Side-chain replacements in a minibinder against a cyclophilin-like protein

The target was a cyclophilin-like domain-containing protein from Pseudomonadaceae.

Target sequence: MRATWPGLLASMLVLGSYSTMNEAASASSLTENTGMWMTVGEQRFAITLSDNTAARALVALLPLTLDMNDLNRNEKYATLPRALPTQASKPGTIHNGDLMLYGPDTLVVFYTNFDSTYAYTRLGRVNDPARLAQVLGRRGVQVTFSQN

Starting binder sequence: QENLEEEFYEFIRNRISVSQAERYVMLRIARELLDGDDDIDPSEYLTEEQTTVLYEFIKEYQSQ

The predicted pose of the binder on its target:
């Protein structure tokens, strides 16, 4: 006859589970929906994604390797393999590291600051863009985007 | 309020067929030329036909 074992083992302190207020863990799960890697050769940049349907649709295409073209030493651009949903607005000022969608399928990585009157759907931004221009260079470059 | 994008799209739709990316490139170069950037060379980015259409647009846009 097996006696019931009253859970001396089961009486672990629940307050220790309140240190599972490691909502940091919950917060880190949010970065999965807000984060992406951009890799160029041996260099990797973290991208913070916008909280919108276009950015989520971009994540669904990852991983992507794109041969990106240069435009006027300001930006790299490429056509995506699939159109994304858009909600275009005018940012006013473009900043180094901005990741934008022009029209339904043109991905743009900006690596300079300038004023713009054009409409884009914002996809995200490079978190630490100081070396971005140096790493991207002035010509066409292969760029890989992946989930972090 | 600036209407450059809308005016550009309307101008080119009956003159040339371009991809979305090509239209973007033409439009970005148009902004640089209108801002007075004398260093940009459209022929580095555009076909001869696209360059011709772009300069025609600039001329018409500036005459308004």
């Amino acid at each position: 006859m097996r006696a019931t074992w009253p859970g001396l083992l089961a009486s672990m302190l629940v307050l220790g589970s309140y240190s599972t207020m490691n909502e940091a863990a919950s917060a880190s799960s949010l970065t999965e929906n807000t984060g992406m890697w951009m890799t160029v050769g041996e260099q990797r940049f973290a991208i913070t994604l916008s909280d919108n349907t276009a950015a989520r649709a971009l994540v669904a295409l990852l991983p992507l390797t794109l041969d990106m073209n240069d435009l006027n030493r300001n930006e790299k651009y490429a056509t995506l393999p699939r159109a994304l949903p858009t909600q275009a607005s005018k940012p006013g000022t473009i900043h180094n590291g901005d990741l934008m969608l022009y029209g339904p399928d043109t991905l743009v990585v900006f690596y300079t600051n300038f004023d713009s009157t054009y409409a884009y759907t914002r996809l995200g931004r490079v978190n630490d863009p100081a070396r971005l221009a140096q790493v991207l260079g002035r010509r066409g470059v292969q760029v890989t985007f992946s989930q972090n | 309020q600036e209407n450059l994008e809308e005016e550009f799209y309307e101008f080119i739709r009956n003159r040339i067929s371009v991809s979305q990316a090509e239209r973007y490139v033409m439009l970005r170069i148009a902004r640089e030329l209108l801002d007075g950037d004398d260093d940009i060379d459209p022929s580095e980015y555009l076909t001869e036909e696209q360059t011709t259409v772009l300069y025609e647009f600039i001329k018409e846009y500036q005459s308004q």

All structures and effects on binding described here came from computational prediction, and none was measured in a laboratory.

Trial 1. When E to L at position 5 was applied to the starting binder, predicted binding went down sharply. From the first helix, E5 had hydrogen-bonded to the target's Y102 and the backbone of A119 while lying against Y118. Leucine, which has no polar side-chain atoms, only grazed Y102, and the binder's L4 also lost its hold on Y118. The glutamate's hydrogen bonds probably anchored this end of the helix. The starting design remained the template.

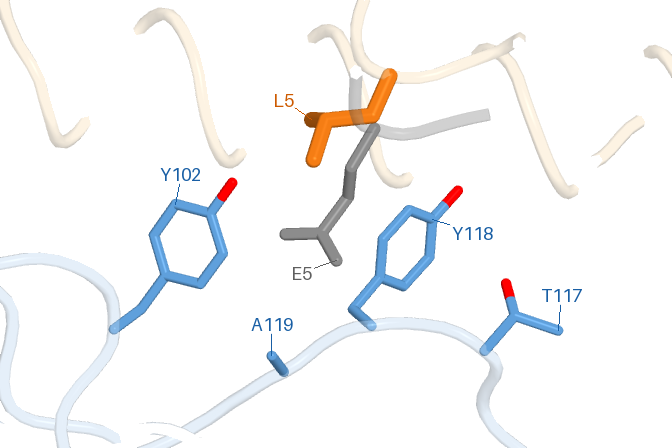
E to L at binder position 5 near Y102, T117, Y118 and A119, with the old side chain in gray, the new one in orange and target residues in blue. Here and below, any dashes link polar atoms that lie close in one sampled model; the text goes by what most predictions agree on, which may be fewer bonds.

Trial 2. A to V at position 21, in the binder's second helix, favored binding in the model. Alanine had made only glancing contact with the target's T79 and T106, whereas valine rested against Y77. Its two extra methyl groups presumably filled space beside the aromatic ring that alanine could not reach. The V21 design became the template.

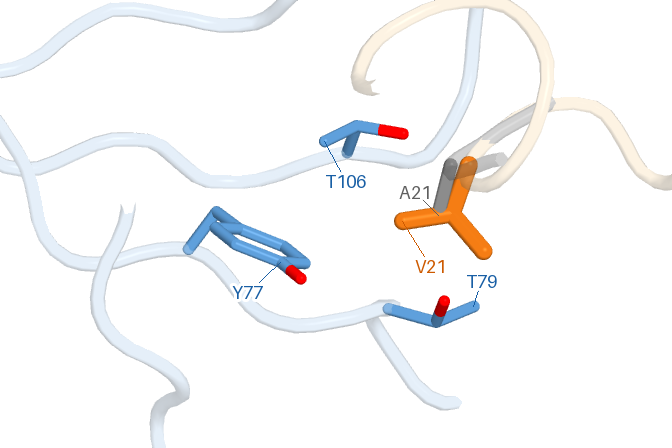
A to V at binder position 21, with target residues Y77, T79 and T106.

Trial 3. With V to Y at position 21, predicted binding deteriorated greatly relative to the template. Valine had fitted against the target's Y77, but with tyrosine the binder could not be placed reliably, so there were no new contacts to interpret. A large ring may simply have been too much for this space. V21 stayed.

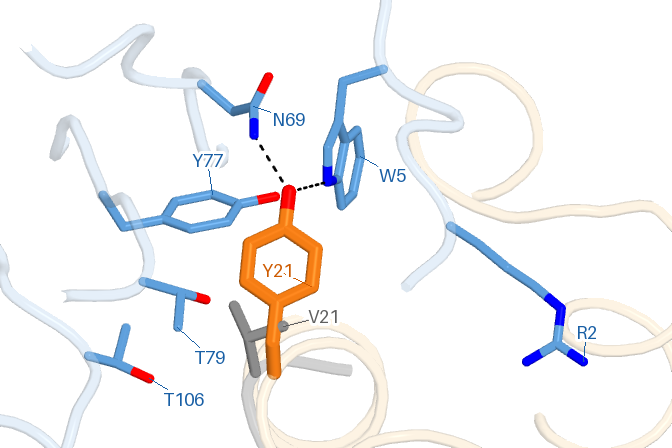
V to Y at binder position 21, with target residues including Y77, T79 and T106.

Trial 4. The predicted consequence of R to V at position 31 was much weaker binding. Both residues lay against the target's Y118 from the second helix. With valine, however, the binder's L4 and E5 no longer packed against that tyrosine, although E5 gained packing with Y102. A short, branched side chain may have seated Y118 differently, at the expense of the first helix. The replacement was dropped.

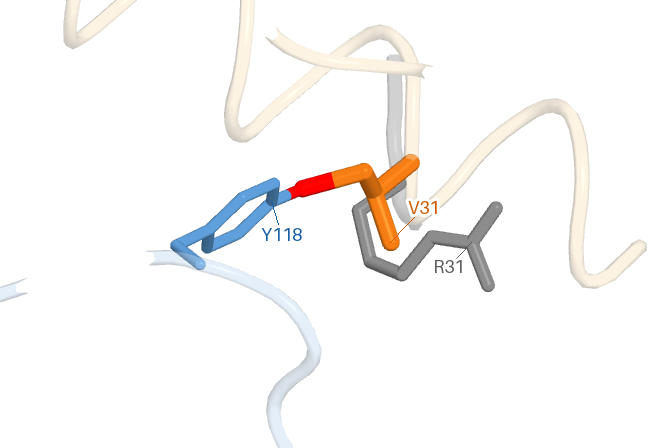
R to V at binder position 31, with target residue Y118.

Trial 5. After Q to N at position 20, computed affinity improved over the template. Glutamine, early in the second helix, had rested on P104 in a target loop. Asparagine kept that contact and added a hydrogen bond to D105, suggesting that one methylene fewer put the amide at a better distance from its partner. N20 joined V21 in the template.

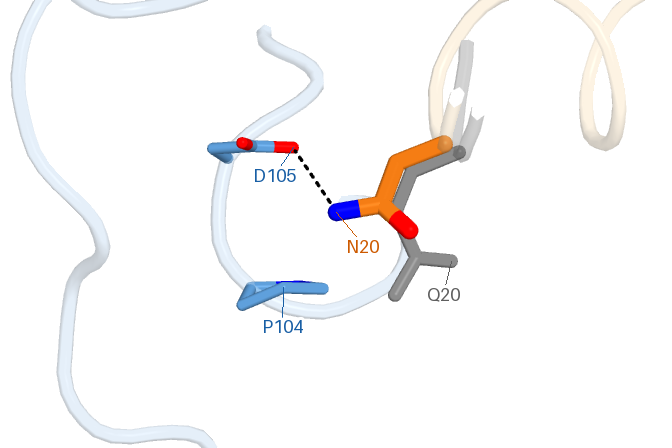
Q to N at binder position 20, with target residues P104 and D105.

Trial 6. When V to D at position 21 was applied, predicted binding stayed roughly flat. Aspartate retained valine's contact with the target's Y77, packed against T79 and T106, and hydrogen-bonded to both threonines and to the T79 backbone. It also brought a negative charge close to the target's D105, and the binder's Y24 lost contact with T106. Those costs, along with stripping water from a carboxylate, plausibly cancelled the new bonds. The template kept valine.

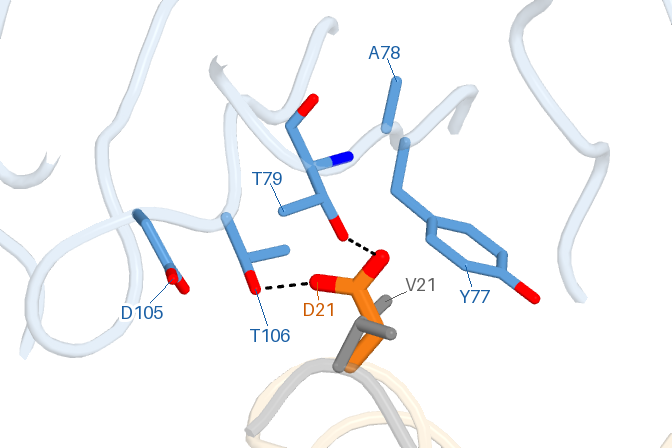
V to D at binder position 21, with target residues Y77, A78, T79, D105 and T106.

Trial 7. L to F at position 4, in the first helix, strongly disfavored binding in the prediction. Leucine had sat against the target's Y118, which phenylalanine hardly reached despite its size. On the second helix, Y24 lost its packing with the target's T106, and R28 its packing with E75. The rigid ring may have fitted poorly enough to shift the binder as a whole. L4 was retained.

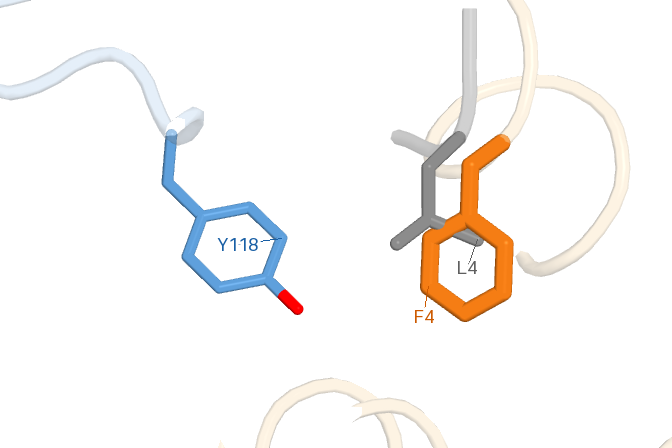
L to F at binder position 4, with target residue Y118.

Trial 8. With L to Y at position 4, modelled binding fell far below that of the template. Tyrosine did lie against the target's Y118, as leucine had, but the binder's R28 again lost its packing with E75. That small change hardly explained so large a drop. Taken with phenylalanine, it suggested that an aromatic ring was the wrong shape here, whether or not it reached Y118. The template was unchanged.

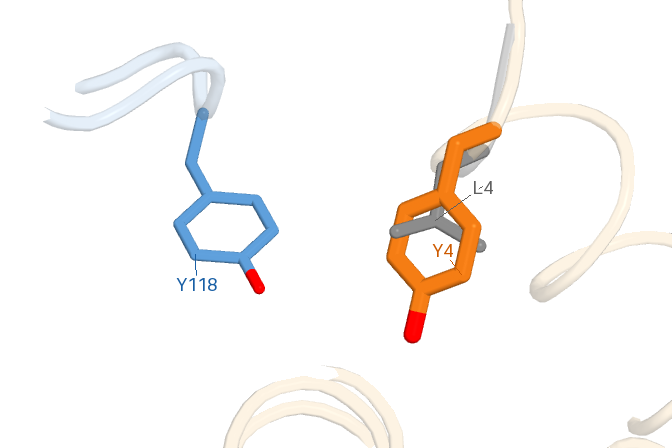
L to Y at binder position 4, with target residue Y118.

Trial 9. The computed consequence of V to N at position 25 was greatly weakened binding. In the middle of the second helix, valine had nestled against the target's L71 and Y77. The asparagine design yielded no dependable binding geometry. My inference was that this hydrophobic patch offered a polar amide little in exchange for the water it would shed. Valine stayed.

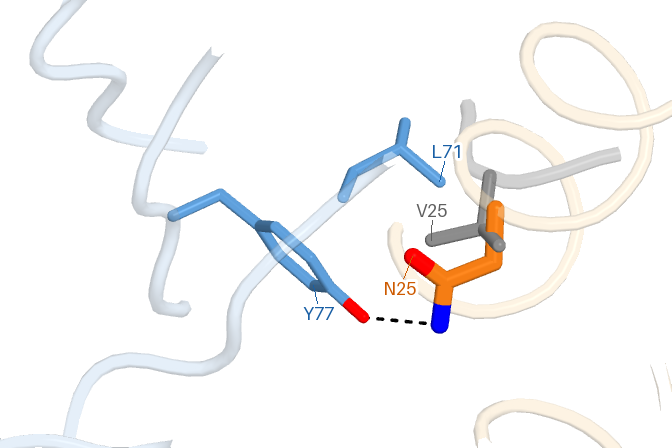
V to N at binder position 25, with target residues L71 and Y77.

Trial 10. After R to N at position 31, predicted affinity was much diminished. Asparagine preserved arginine's packing against the target's Y118 and even hydrogen-bonded to it. Elsewhere, V21 gained contact with the target's T106, but Y24 lost it, L27 lost its backbone hydrogen bond to Y118, and R28 stopped packing against E75. As with valine, a short side chain here seemed to disturb the surrounding interface, and one new bond did not compensate. R31 remained.

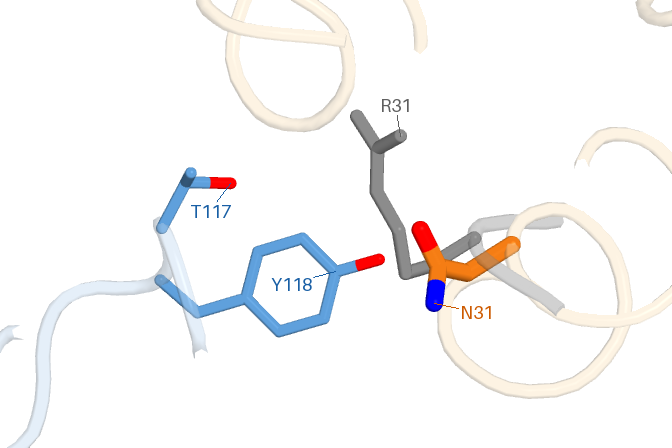
R to N at binder position 31, with target residues T117 and Y118.

Trial 11. When L to A at position 4 was applied, predicted binding went down, though less steeply than with the aromatic residues. Leucine's contact with the target's Y118 disappeared, and alanine found no lasting partner. A new backbone hydrogen bond from the binder's E2 to the target's K90 did not make up the difference. The position appeared to need leucine's reach without the bulk of a ring, and L4 was kept.

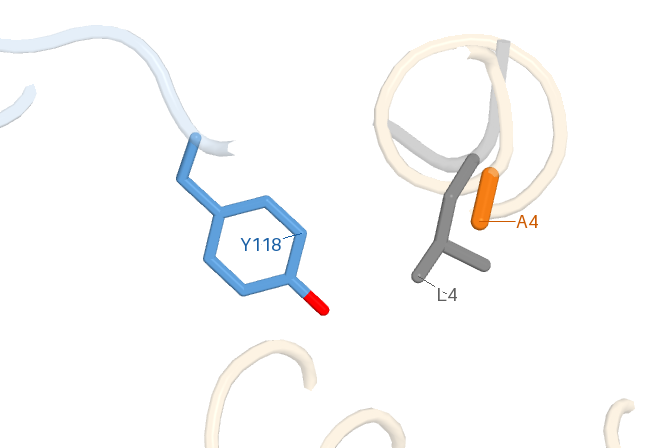
L to A at binder position 4, with target residue Y118.

Trial 12. V to W at position 25, within the binding surface, was computed to disfavor binding heavily. Where valine had fitted against the target's L71 and Y77, tryptophan left the model without a trustworthy arrangement of the complex. The indole was probably too large. Together with asparagine, this pointed to a site needing a side chain both small and nonpolar. The template retained V25.

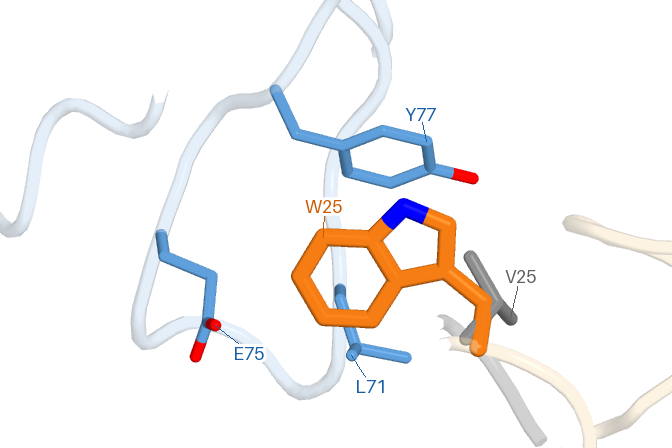
V to W at binder position 25, with target residues L71, E75 and Y77.

Trial 13. With R to Q at position 31, predicted binding improved over the template. Glutamine lay against the target's Y118, as arginine had, and added a hydrogen bond to S116 in the adjoining loop. The binder's E32 also gained a hydrogen bond to N74. Arginine's charge was evidently dispensable. Longer than valine or asparagine, glutamine seemed able to cover the ring while delivering its amide to the serine. Q31 entered the template alongside N20 and V21.

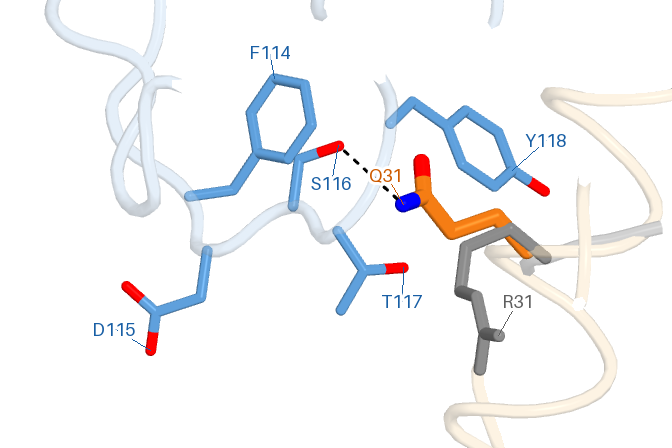
R to Q at binder position 31, with target residues F114, D115, S116, T117 and Y118.

Trial 14. The modelled consequence of D to N at position 37, in a binder loop, was essentially preserved binding. Aspartate had no persistent target contact, whereas asparagine hydrogen-bonded to the target's N72. The binder's E32 switched its hydrogen bond from N74 to N72, R28 picked up one to N74, and Y24 gained packing against E75. These polar groups were perhaps just trading partners with each other and with water, for little net gain. D37 stayed.

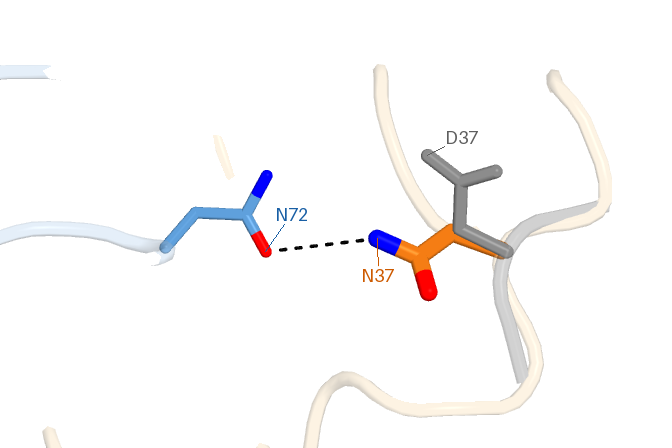
D to N at binder position 37, with target residue N72.

Trial 15. After S to T at position 19, computed affinity was about the same as the template's. Neither residue, in the loop just before the second helix, made sustained contact with the target, so the added methyl group apparently had nothing to engage. The replacement was not carried forward.

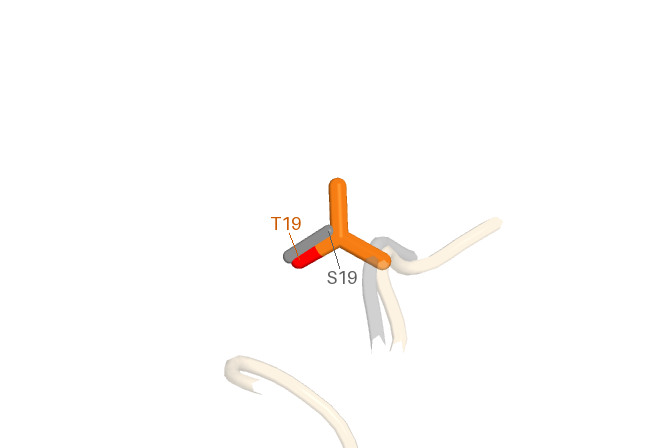
S to T at binder position 19, with no target residue near enough to be drawn.

Trial 16. When L to V at position 27 was applied, predicted binding dropped steeply. From the second helix, leucine had packed against the target's Y102 and Y118 and made a backbone hydrogen bond to Y118. Valine kept only the Y118 packing. The binder's L4 also lost Y118, E5 lost its bond to the A119 backbone, and Y24 lost T106. New contacts from V21 to T106, I29 to L71 and Q31 to Y118 did not compensate. Leucine's extra length probably bridged the two tyrosines and kept both helices seated, and L27 was retained.

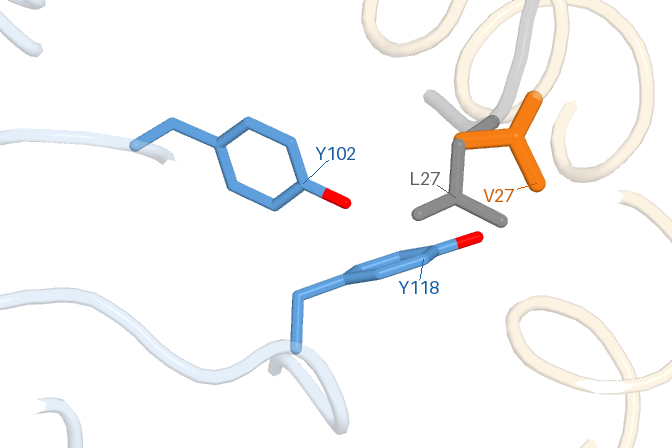
L to V at binder position 27, with target residues Y102 and Y118.

The best design was the template from trial 13, carrying A to V at position 21, Q to N at position 20 and R to Q at position 31. It was predicted to bind far better than the starting design, with a confidently modelled interface.

Final binder sequence: QENLEEEFYEFIRNRISVSNVERYVMLRIAQELLDGDDDIDPSEYLTEEQTTVLYEFIKEYQSQ

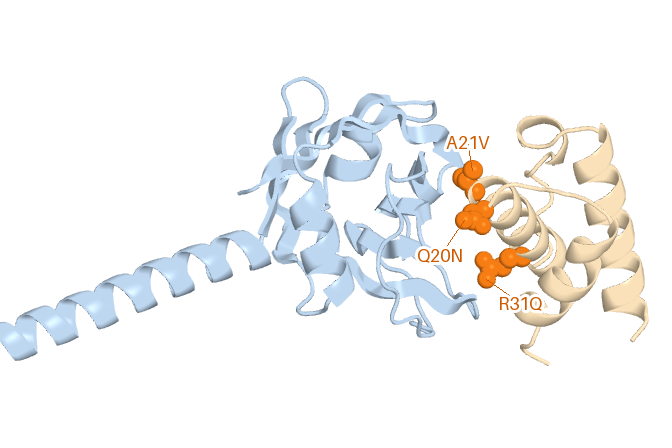
The whole final complex, with the target in pale blue, the binder in pale orange and side chains that differ from the start as orange spheres.

The predictions favored a binder that surrounded the target's Y118 with well-sized side chains: leucines at positions 4 and 27, glutamate at 5 bonding to Y102 and the A119 backbone, and glutamine at 31 reaching S116. At the target's Y77 they favored compact residues, with valine at 25 and valine, or about equally aspartate, at 21. Asparagine at 20 supplied a hydrogen bond to D105. The binder's Y24, bonded to E75 and Y120, and R28, salt-bridged to E75, were also central, while I40 and Y45 met the target around N72, but none of these four was varied.

The predictions argued against aromatic rings at 4, 21 and 25, shortened side chains at 4 and 27, valine or asparagine at 31, a polar amide at 25, and a hydrophobic substitute for E5. Loop replacements at 19 and 37 made little difference. Added hydrogen bonds were favored only where the existing packing survived, and even then did not guarantee a predicted gain.